Designing a minibinder for a Mucilaginibacter sigma-70 factor

How can a small helical protein cover a greasy surface and also satisfy the polar groups beside it? That is the problem posed by this site on the RNA polymerase sigma-70 factor of Mucilaginibacter sp. PPCGB 2223. Its helices display leucine, isoleucine and phenylalanine, which tend to hide from water. Nearby lie arginine, tyrosine, glutamate and histidine, whose polar atoms need new partners if water is displaced.

The target sequence: MISLIQNGDIKAFDEFYKQNWRQLYQMAYHSTGSVEDAKDLVQNVFINFWNARYSIDVNQYHQSYLFTSLRNSIINHYKKDEVKKRGLEELLHFDNQPAHTSEDHYIAKELAQNISTQVEELPQKMQRVFVLSRYEHLSINEISETLNITPRTVKNQLSSALKILRTRVGTCGIILFYIFFK

The starting minibinder, 73 residues with three helices: SSELEKKIESFKALLKKAAAEYDEQIKKAPVEERKKIVEEFLDIIDSLLKETGLEEEGFSAETVLALYQIFPP

Co-folded model of the target and the binder:
């Protein structure tokens, strides 16, 4: 199949897409929460595969090549957003701290060590709702009764907590979740 | 990289089974027992990290559990 694709066989490429797109899409959707972003990320993986097809060693090709390509596309998707946030923060709040950008040797280790403490850094009310929901497995109504707040407030606090946590863990945290659980 | 991938694949297979058992236990448990079930799952994750060699790579059971709680199945 790969050698046919290298020779420009469009029918072979279409079959290759059909065999692989669903698993890539499920990972991309889990990572972004967006149908449109997930479709774009998967399309880019196959476009990049087609454009690089002559560089692929047929004897060393493995299906993990597509998942590695998707992982890199997901990383780039969130890096663009982090750069925008950092640039805005620097504009509004001058910071004399030296900027260290080391994407190579700190990414996985630093993120793995920091993820477990991010829950402790949530605002107190959000932290309580998140812990009751995810660590004590209370329903929205059970949390509502426990904290004496409305179910709508519980939903909003939980949604806000998850948004904050997902932003703080970033792309590396999403990829680690997918590697370990999917 | 190849050795790390083998460790991750072994851990993932064992973790998937443990997570399925955890989900079933949580679903059936009364509220007052759920915290203990979470603590037992954490201990299982820690044991799996040690058995597969991923603890030596710097992964902690607390981080793995936190990822599971942040990203619903």
């Amino acid at each position: 199949m790969i050698s046919l694709i290298q020779n420009g066989d469009i029918k072979a490429f279409d079959e290759f897409y059909k065999q692989n797109w669903r698993q890539l899409y499920q990972m991309a959707y889990h990572s972004t929460g967006s149908v449109e972003d997930a479709k774009d990320l998967v399309q880019n993986v196959f476009i990049n595969f087609w454009n690089a097809r002559y560089s692929i060693d047929v004897n060393q090709y493995h299906q993990s090549y597509l998942f590695t390509s998707l992982r890199n596309s997901i990383i780039n998707h969130y890096k663009k957003d982090e750069v925008k946030k950092r640039g805005l923060e620097e504009l509004l709040h001058f910071d004399n701290q030296p900027a260290h950008t080391s994407e190579d040797h700190y990414i996985a280790k630093e993120l793995a060590q920091n993820i477990s403490t991010q829950v402790e850094e949530l605002p107190q009310k959000m932290q309580r709702v998140f812990v009751l929901s995810r660590y004590e497995h209370l329903s929205i109504n059970e949390i509502s009764e426990t904290l004496n707040i409305t179910p709508r407030t519980v939903k909003n606090q939980l949604s806000s907590a998850l948004k904050i946590l997902r932003t703080r863990v970033g792309t590396c945290g999403i990829i680690l979740f997918y590697i370990f659980f999917k | 990289s190849s050795e790390l991938e083998k460790k991750i694949e072994s851990f993932k297979a064992l973790l998937k089974k443990a997570a399925a058992e955890y989900d079933e236990q949580i679903k059936k448990a009364p509220v007052e027992e759920r915290k203990k079930i979470v603590e037992e799952f954490l201990d299982i994750i820690d044991s799996l990290l040690k058995e597969t060699g991923l603890e030596e790579e710097g992964f902690s059971a607390e981080t793995v559990l936190a990822l599971y709680q942040i990203f619903p199945p």

All structures and binding effects described here are inferred by computation, and none has been measured. Each candidate is made from the reference, meaning the best design so far, and compared with it.

1. What does E62L + F71L do to the binder's third helix? Glu62 only grazes target Ser116, while Phe71 nestles among target Arg166, Val169, Gly173, Ile174 and Phe177. Predicted binding is greatly reduced, and the starting design remains the reference. The candidate cannot be placed reliably on the target. Leucine may be too small to fill the space occupied by the ring, although the two substitutions cannot be judged separately.

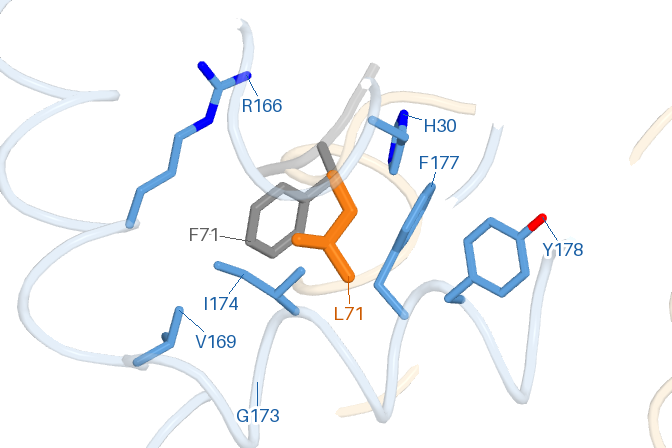
F71L laid onto the reference pose near target Arg166, Val169, Ile174 and Phe177, with the old side chain gray, the new one orange and target residues blue. Only one of the repeated predictions is pictured each time, with dashes for its possible hydrogen bonds; the discussion ignores those that don't recur across predictions.

2. How does E5I fare in the first helix, where the binder's Glu5 has no lasting contact with the target? Predicted affinity is higher, and this candidate becomes the reference. Ile5 merely brushes target Glu89, but binder Ile8 trades target Ile179 for Leu88, and binder Phe59 gains target Leu92. Removing a negative charge near Glu89 may let this end of the helix settle more comfortably.

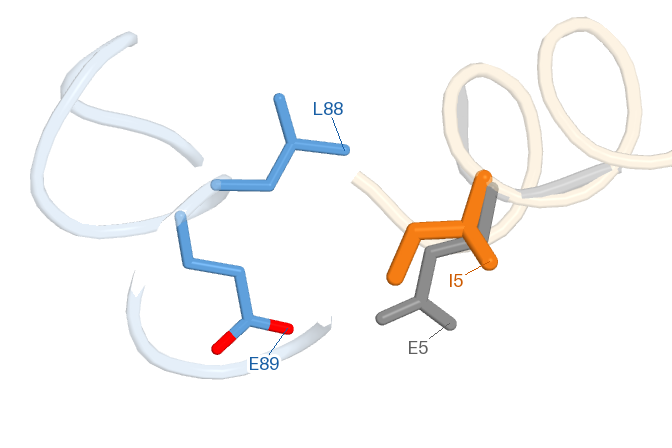
E5I beside target Leu88 and Glu89, with the old binder laid onto the new pose.

3. What follows from F59A + L65P? The binder's Phe59, in a loop, lies against target Leu92, Leu176 and Phe180, and its Leu65, in the third helix, meets target Tyr135. The pair is strongly disfavored by the calculation and is dropped. No dependable complex emerges. Alanine gives up a broad nonpolar surface and proline tends to disrupt helices, so either could be responsible.

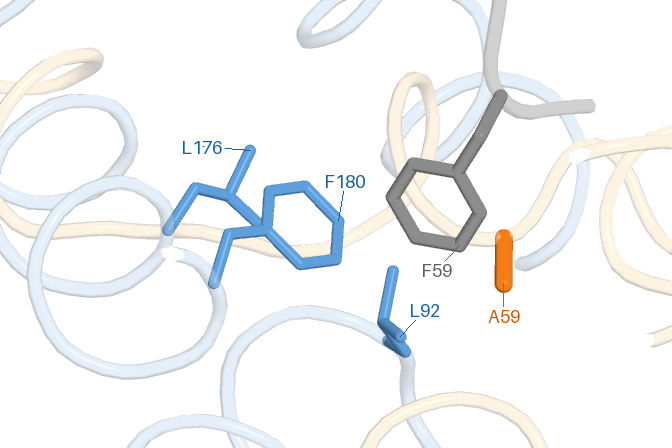
F59A laid onto the reference pose, with target Leu92, Leu176 and Phe180.

4. Does A19V + P72M change the picture? Binder Ala19, in the first helix, has no consistent target partner, and Pro72, in the binder's tail, lightly touches target Arg134 and Arg166. Predicted binding is improved, and both substitutions enter the reference. Val19 reaches target Phe181, while Met72 rests on target Phe177 and hydrogen-bonds through its backbone to Arg134. Binder Phe59 loses target Leu92. Better coverage of the two target rings is a plausible reason, though neither substitution can take sole credit.

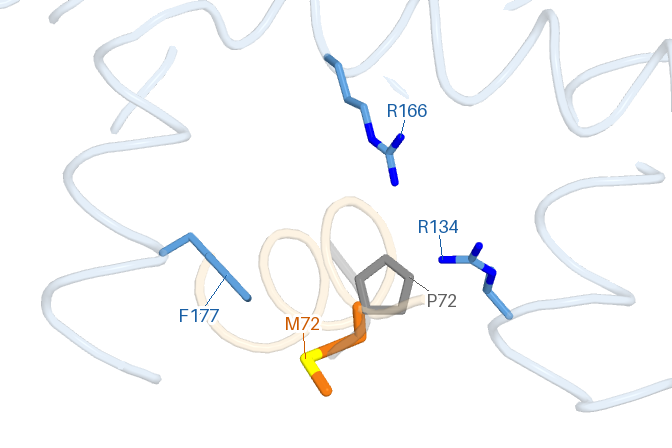
P72M with target Arg134, Arg166 and Phe177.

5. How does the third helix respond to L65K + L67Y? Binder Leu65 touches target Tyr135, and binder Leu67 sits among target Ile115, Gly173, Leu176 and Phe180. Predicted affinity is far lower, so the reference stands. The calculation finds no trustworthy bound arrangement. Tyrosine may crowd a nonpolar hollow and bury its hydroxyl there, but the new charge at position 65 could also contribute.

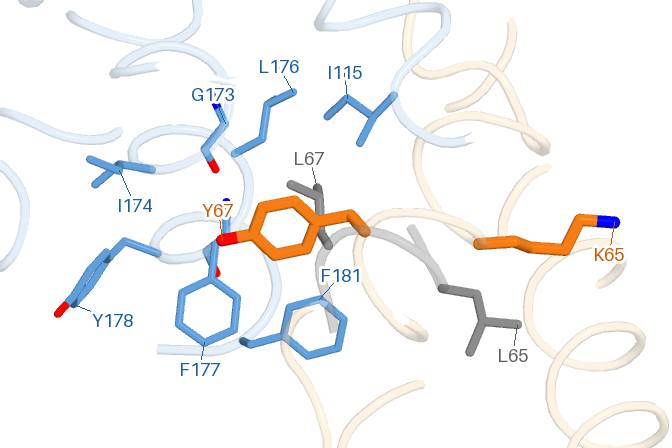
L65K + L67Y laid onto the reference pose, with target residues including Ile115, Gly173, Leu176 and Phe177.

6. What is the effect of R34Q alone? Arg34, in the binder's second helix, lies along target His137 and hydrogen-bonds to its backbone. The substitution is predicted to be severely deleterious and is not kept. The binder's position becomes uncertain, leaving no new contacts to inspect. Glutamine can also donate hydrogen bonds, so the result suggests that arginine's reach or positive charge matters here, close to target Glu136 and Glu142.

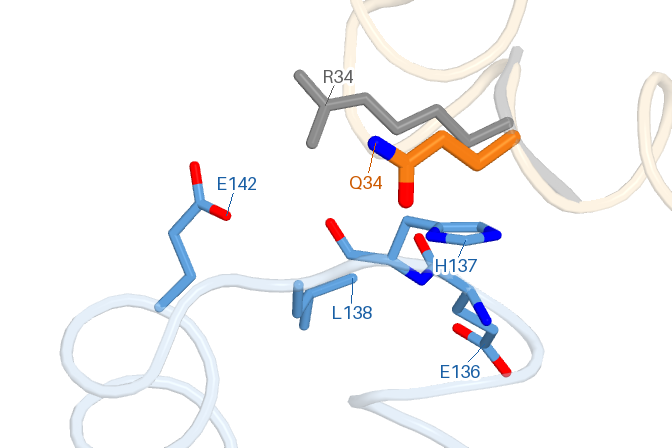
R34Q laid onto the reference pose, with target Glu136, His137, Leu138 and Glu142.

7. Where does Q69L leave the design? Gln69, in the binder's third helix, contacts target Arg134 and Tyr135, and both its backbone and its side chain hydrogen-bond to Arg134. Predicted binding is essentially unchanged, and the reference keeps glutamine. Leu69 preserves the packing and the backbone bond but cannot make the side-chain bond. Elsewhere, binder Tyr22 gains packing against target His137, and binder Phe59 loses target Leu176. The amide's hydrogen bond appears dispensable.

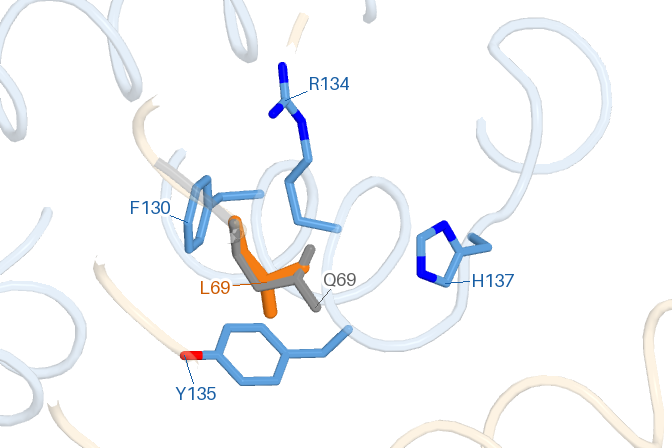
Q69L with target Phe130, Arg134, Tyr135 and His137.

8. What happens with R34Q + E62K? This candidate replaces both the binder arginine that bonds to target His137 and the third-helix glutamate that skims target Ser116. The combination is expected to hurt badly and is set aside. Again, no reliable complex is found. Since R34Q alone has a similar effect, the added lysine apparently fails to compensate, and its own effect remains unknown.

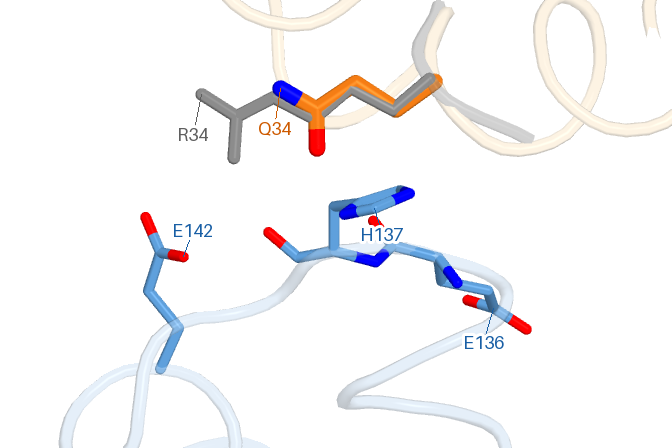
R34Q laid onto the reference pose, with target Glu136, His137 and Glu142.

9. What does F11K do in the first helix, where binder Phe11 leans on target Phe180? Predicted affinity is much lower, and phenylalanine stays. Lys11 finds no stable partner, and the binder shifts. Its Leu49 and Leu54 now meet target Phe180, its Val38 moves from target Tyr135 to His137, and its Leu65 and Lys35 lose target Tyr135 and Glu136, respectively. The aromatic contact probably helps orient the whole binder, a job that a flexible, charged side chain does poorly.

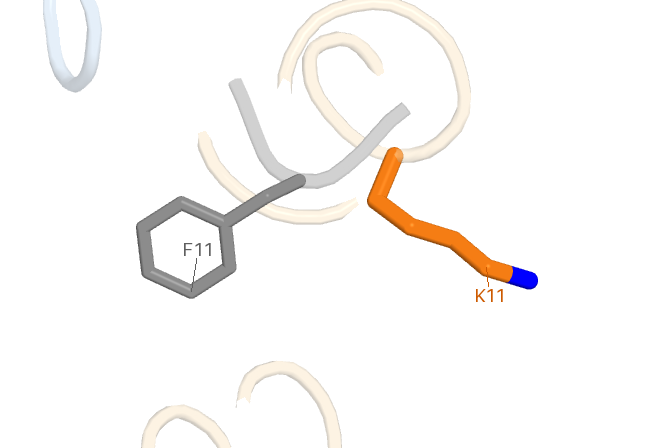
F11K with the old binder laid onto the new pose and no target residue close enough to be drawn.

10. How does L4I + I26T compare? Both lie in the binder's first helix, where Leu4 has no regular target contact and Ile26 touches target His137. The pair is predicted to be neutral and is not carried forward. Ile4 reaches target Leu92, and Thr26 still meets His137. Binder Tyr22 and Ala66 gain packing with target His137 and Ile115, while binder Leu15 and Lys35 lose target Phe180 and Glu136. These gains and losses may simply cancel.

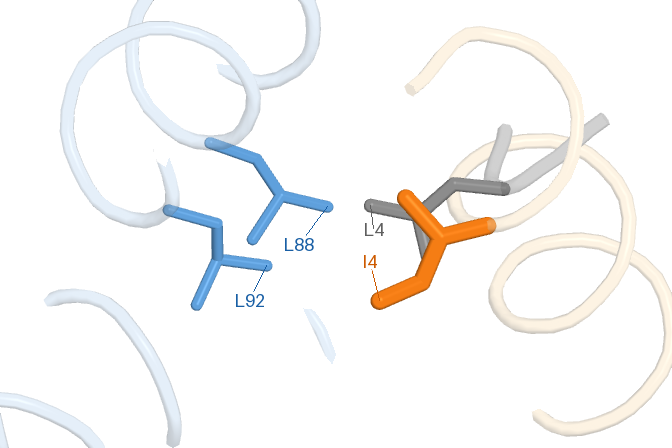
L4I with target Leu88 and Leu92.

11. What comes of K12R + V38T? Binder Lys12, in the first helix, touches target Lys182 and hydrogen-bonds to its backbone, while binder Val38, in the second, rests on target Tyr135. This candidate is favored by the calculation and becomes the reference. Arg12 only skirts target Ile179, Phe180 and Lys182. Thr38 keeps the packing and adds a hydrogen bond to the Tyr135 backbone. Binder Lys35 and Glu39 also close in on Tyr135, and Tyr22 on target His137, while binder Gln69 gives up its Tyr135 contact and its side-chain bond to target Arg134. Threonine offers a hydroxyl within roughly valine's shape, which may explain the gain, but Arg12 could contribute too.

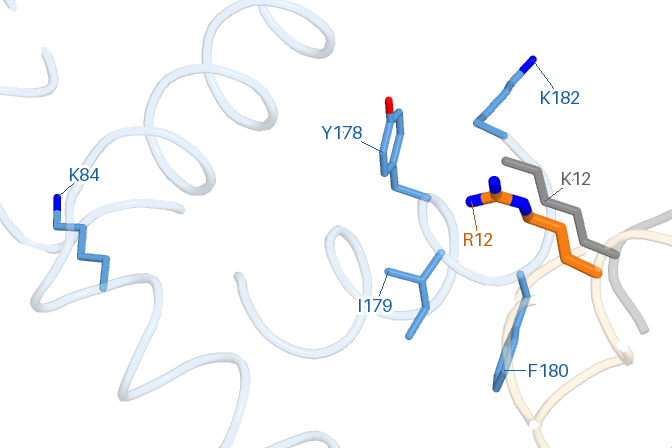
K12R with target Lys84, Tyr178, Ile179, Phe180 and Lys182.

12. How is Q69Y received? Binder Gln69 now lies against target Phe130 and Arg134, with a hydrogen bond from its own backbone to the latter. Predicted binding is sharply reduced, and the reference holds. Tyr69 keeps that bond, adds another to the Arg134 backbone, and packs against Arg134 and Tyr135. Binder Lys35 and Glu39 lose target Glu136 and Tyr135, respectively. Because leucine is tolerated here in an earlier reference, the ring's bulk may be at fault, but the contacts do not explain so large a change.

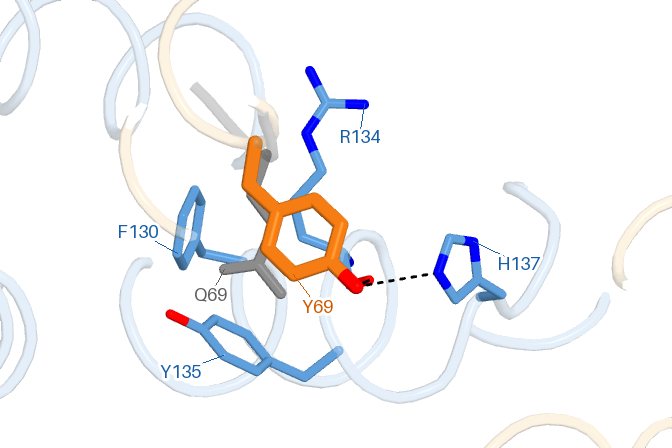
Q69Y with target Phe130, Arg134, Tyr135 and His137.

13. Which way does I8T + L65W move the prediction? Binder Ile8, in the first helix, is now only in glancing contact with target Ile179, and binder Leu65 still sits on target Tyr135. Predicted affinity is lower, and neither substitution is kept. Thr8 packs against Ile179 and Trp65 retains Tyr135, but binder Thr63 loses target Ile115. Tryptophan might displace the third helix, or threonine might suit its nonpolar surroundings less well than isoleucine.

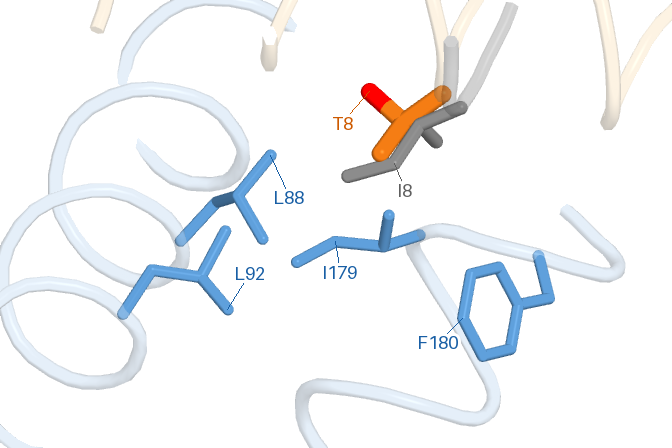
I8T with target Leu88, Leu92, Ile179 and Phe180.

14. What about T38W, at the binder threonine that touches target Tyr135 and bonds to its backbone? The substitution is predicted to be deleterious, so Thr38 remains. Trp38 meets target His137 instead, the hydrogen bond disappears, and binder Tyr22 and Ile26 both lose His137. New contacts form between binder Leu4 and target Leu88, and from binder Thr63 and Leu67 to target Leu111. The large ring probably crowds out the histidine's other partners at a cost that these additions do not repay.

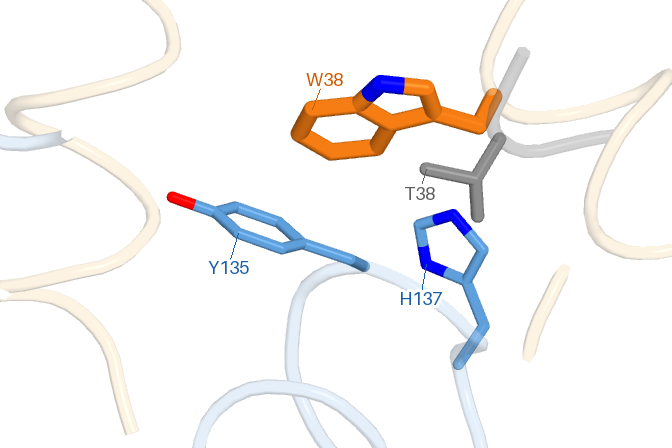
T38W with target Tyr135 and His137.

15. What does L67Q + I70R bring to the third helix? Binder Leu67 contacts target Ile115, Gly173, Leu176 and Phe180. Binder Ile70 touches target Leu165 and Arg166, and its backbone hydrogen-bonds to that arginine. The calculation heavily disfavors this candidate, and the reference is retained. No credible placement is obtained. Burying polar groups among nonpolar ones is a likely cost, as is putting a positive charge beside Arg166, though each substitution's share is unknown.

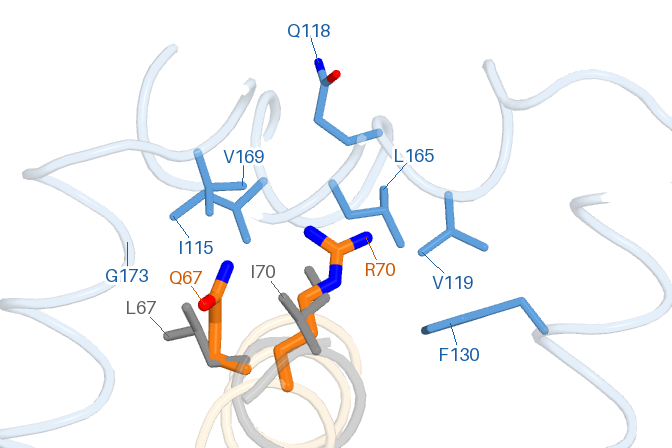
L67Q + I70R laid onto the reference pose, with target residues including Ile115, Phe130, Leu165 and Val169.

The best design overall is candidate 11, which carries E5I + K12R + A19V + V38T + P72M. Its predicted binding is greatly improved over the start, and its interface is modelled with confidence.

Its sequence: SSELIKKIESFRALLKKAVAEYDEQIKKAPVEERKKITEEFLDIIDSLLKETGLEEEGFSAETVLALYQIFMP

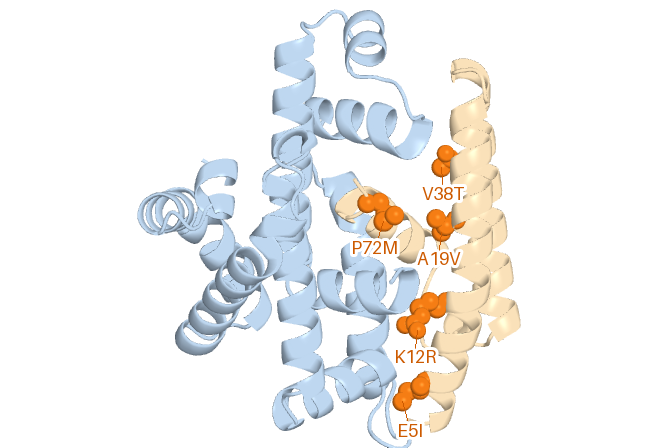
The whole final complex, with the target pale blue, the binder pale orange and the side chains that differ from the start as orange spheres.

The predictions favor a binder that covers the target's nonpolar helices with closely fitting hydrophobic side chains. Binder Phe11, Leu15, Val19, Phe59, Val64 and Tyr68 gather around target Phe180 and Phe181. Binder Leu67, Ile70, Phe71 and Met72 extend that cover across target Ile115, Leu165, Val169 and Phe177. The evidence is most direct for Phe11, since positions 19, 59, 67, 70, 71 and 72 change only in pairs and the others are untested. At the margin, isoleucine is preferred to glutamate at binder position 5.

Along the polar stretch from target Arg134 to His137, the predictions favor a long, positively charged hydrogen-bond donor at binder position 34 and a small side chain at 38, where threonine can reach the target backbone. Binder Tyr22 and Ile26 flank His137, Leu65 meets Tyr135, and position 69 accepts glutamine or leucine. They disfavor lysine at 11, glutamine at 34 and large aromatic rings at 38 or 69. With less certainty, they also argue against shrinking Phe59 or Phe71, adding polar groups at 67 or 70, and replacing Leu65 with proline, lysine or tryptophan.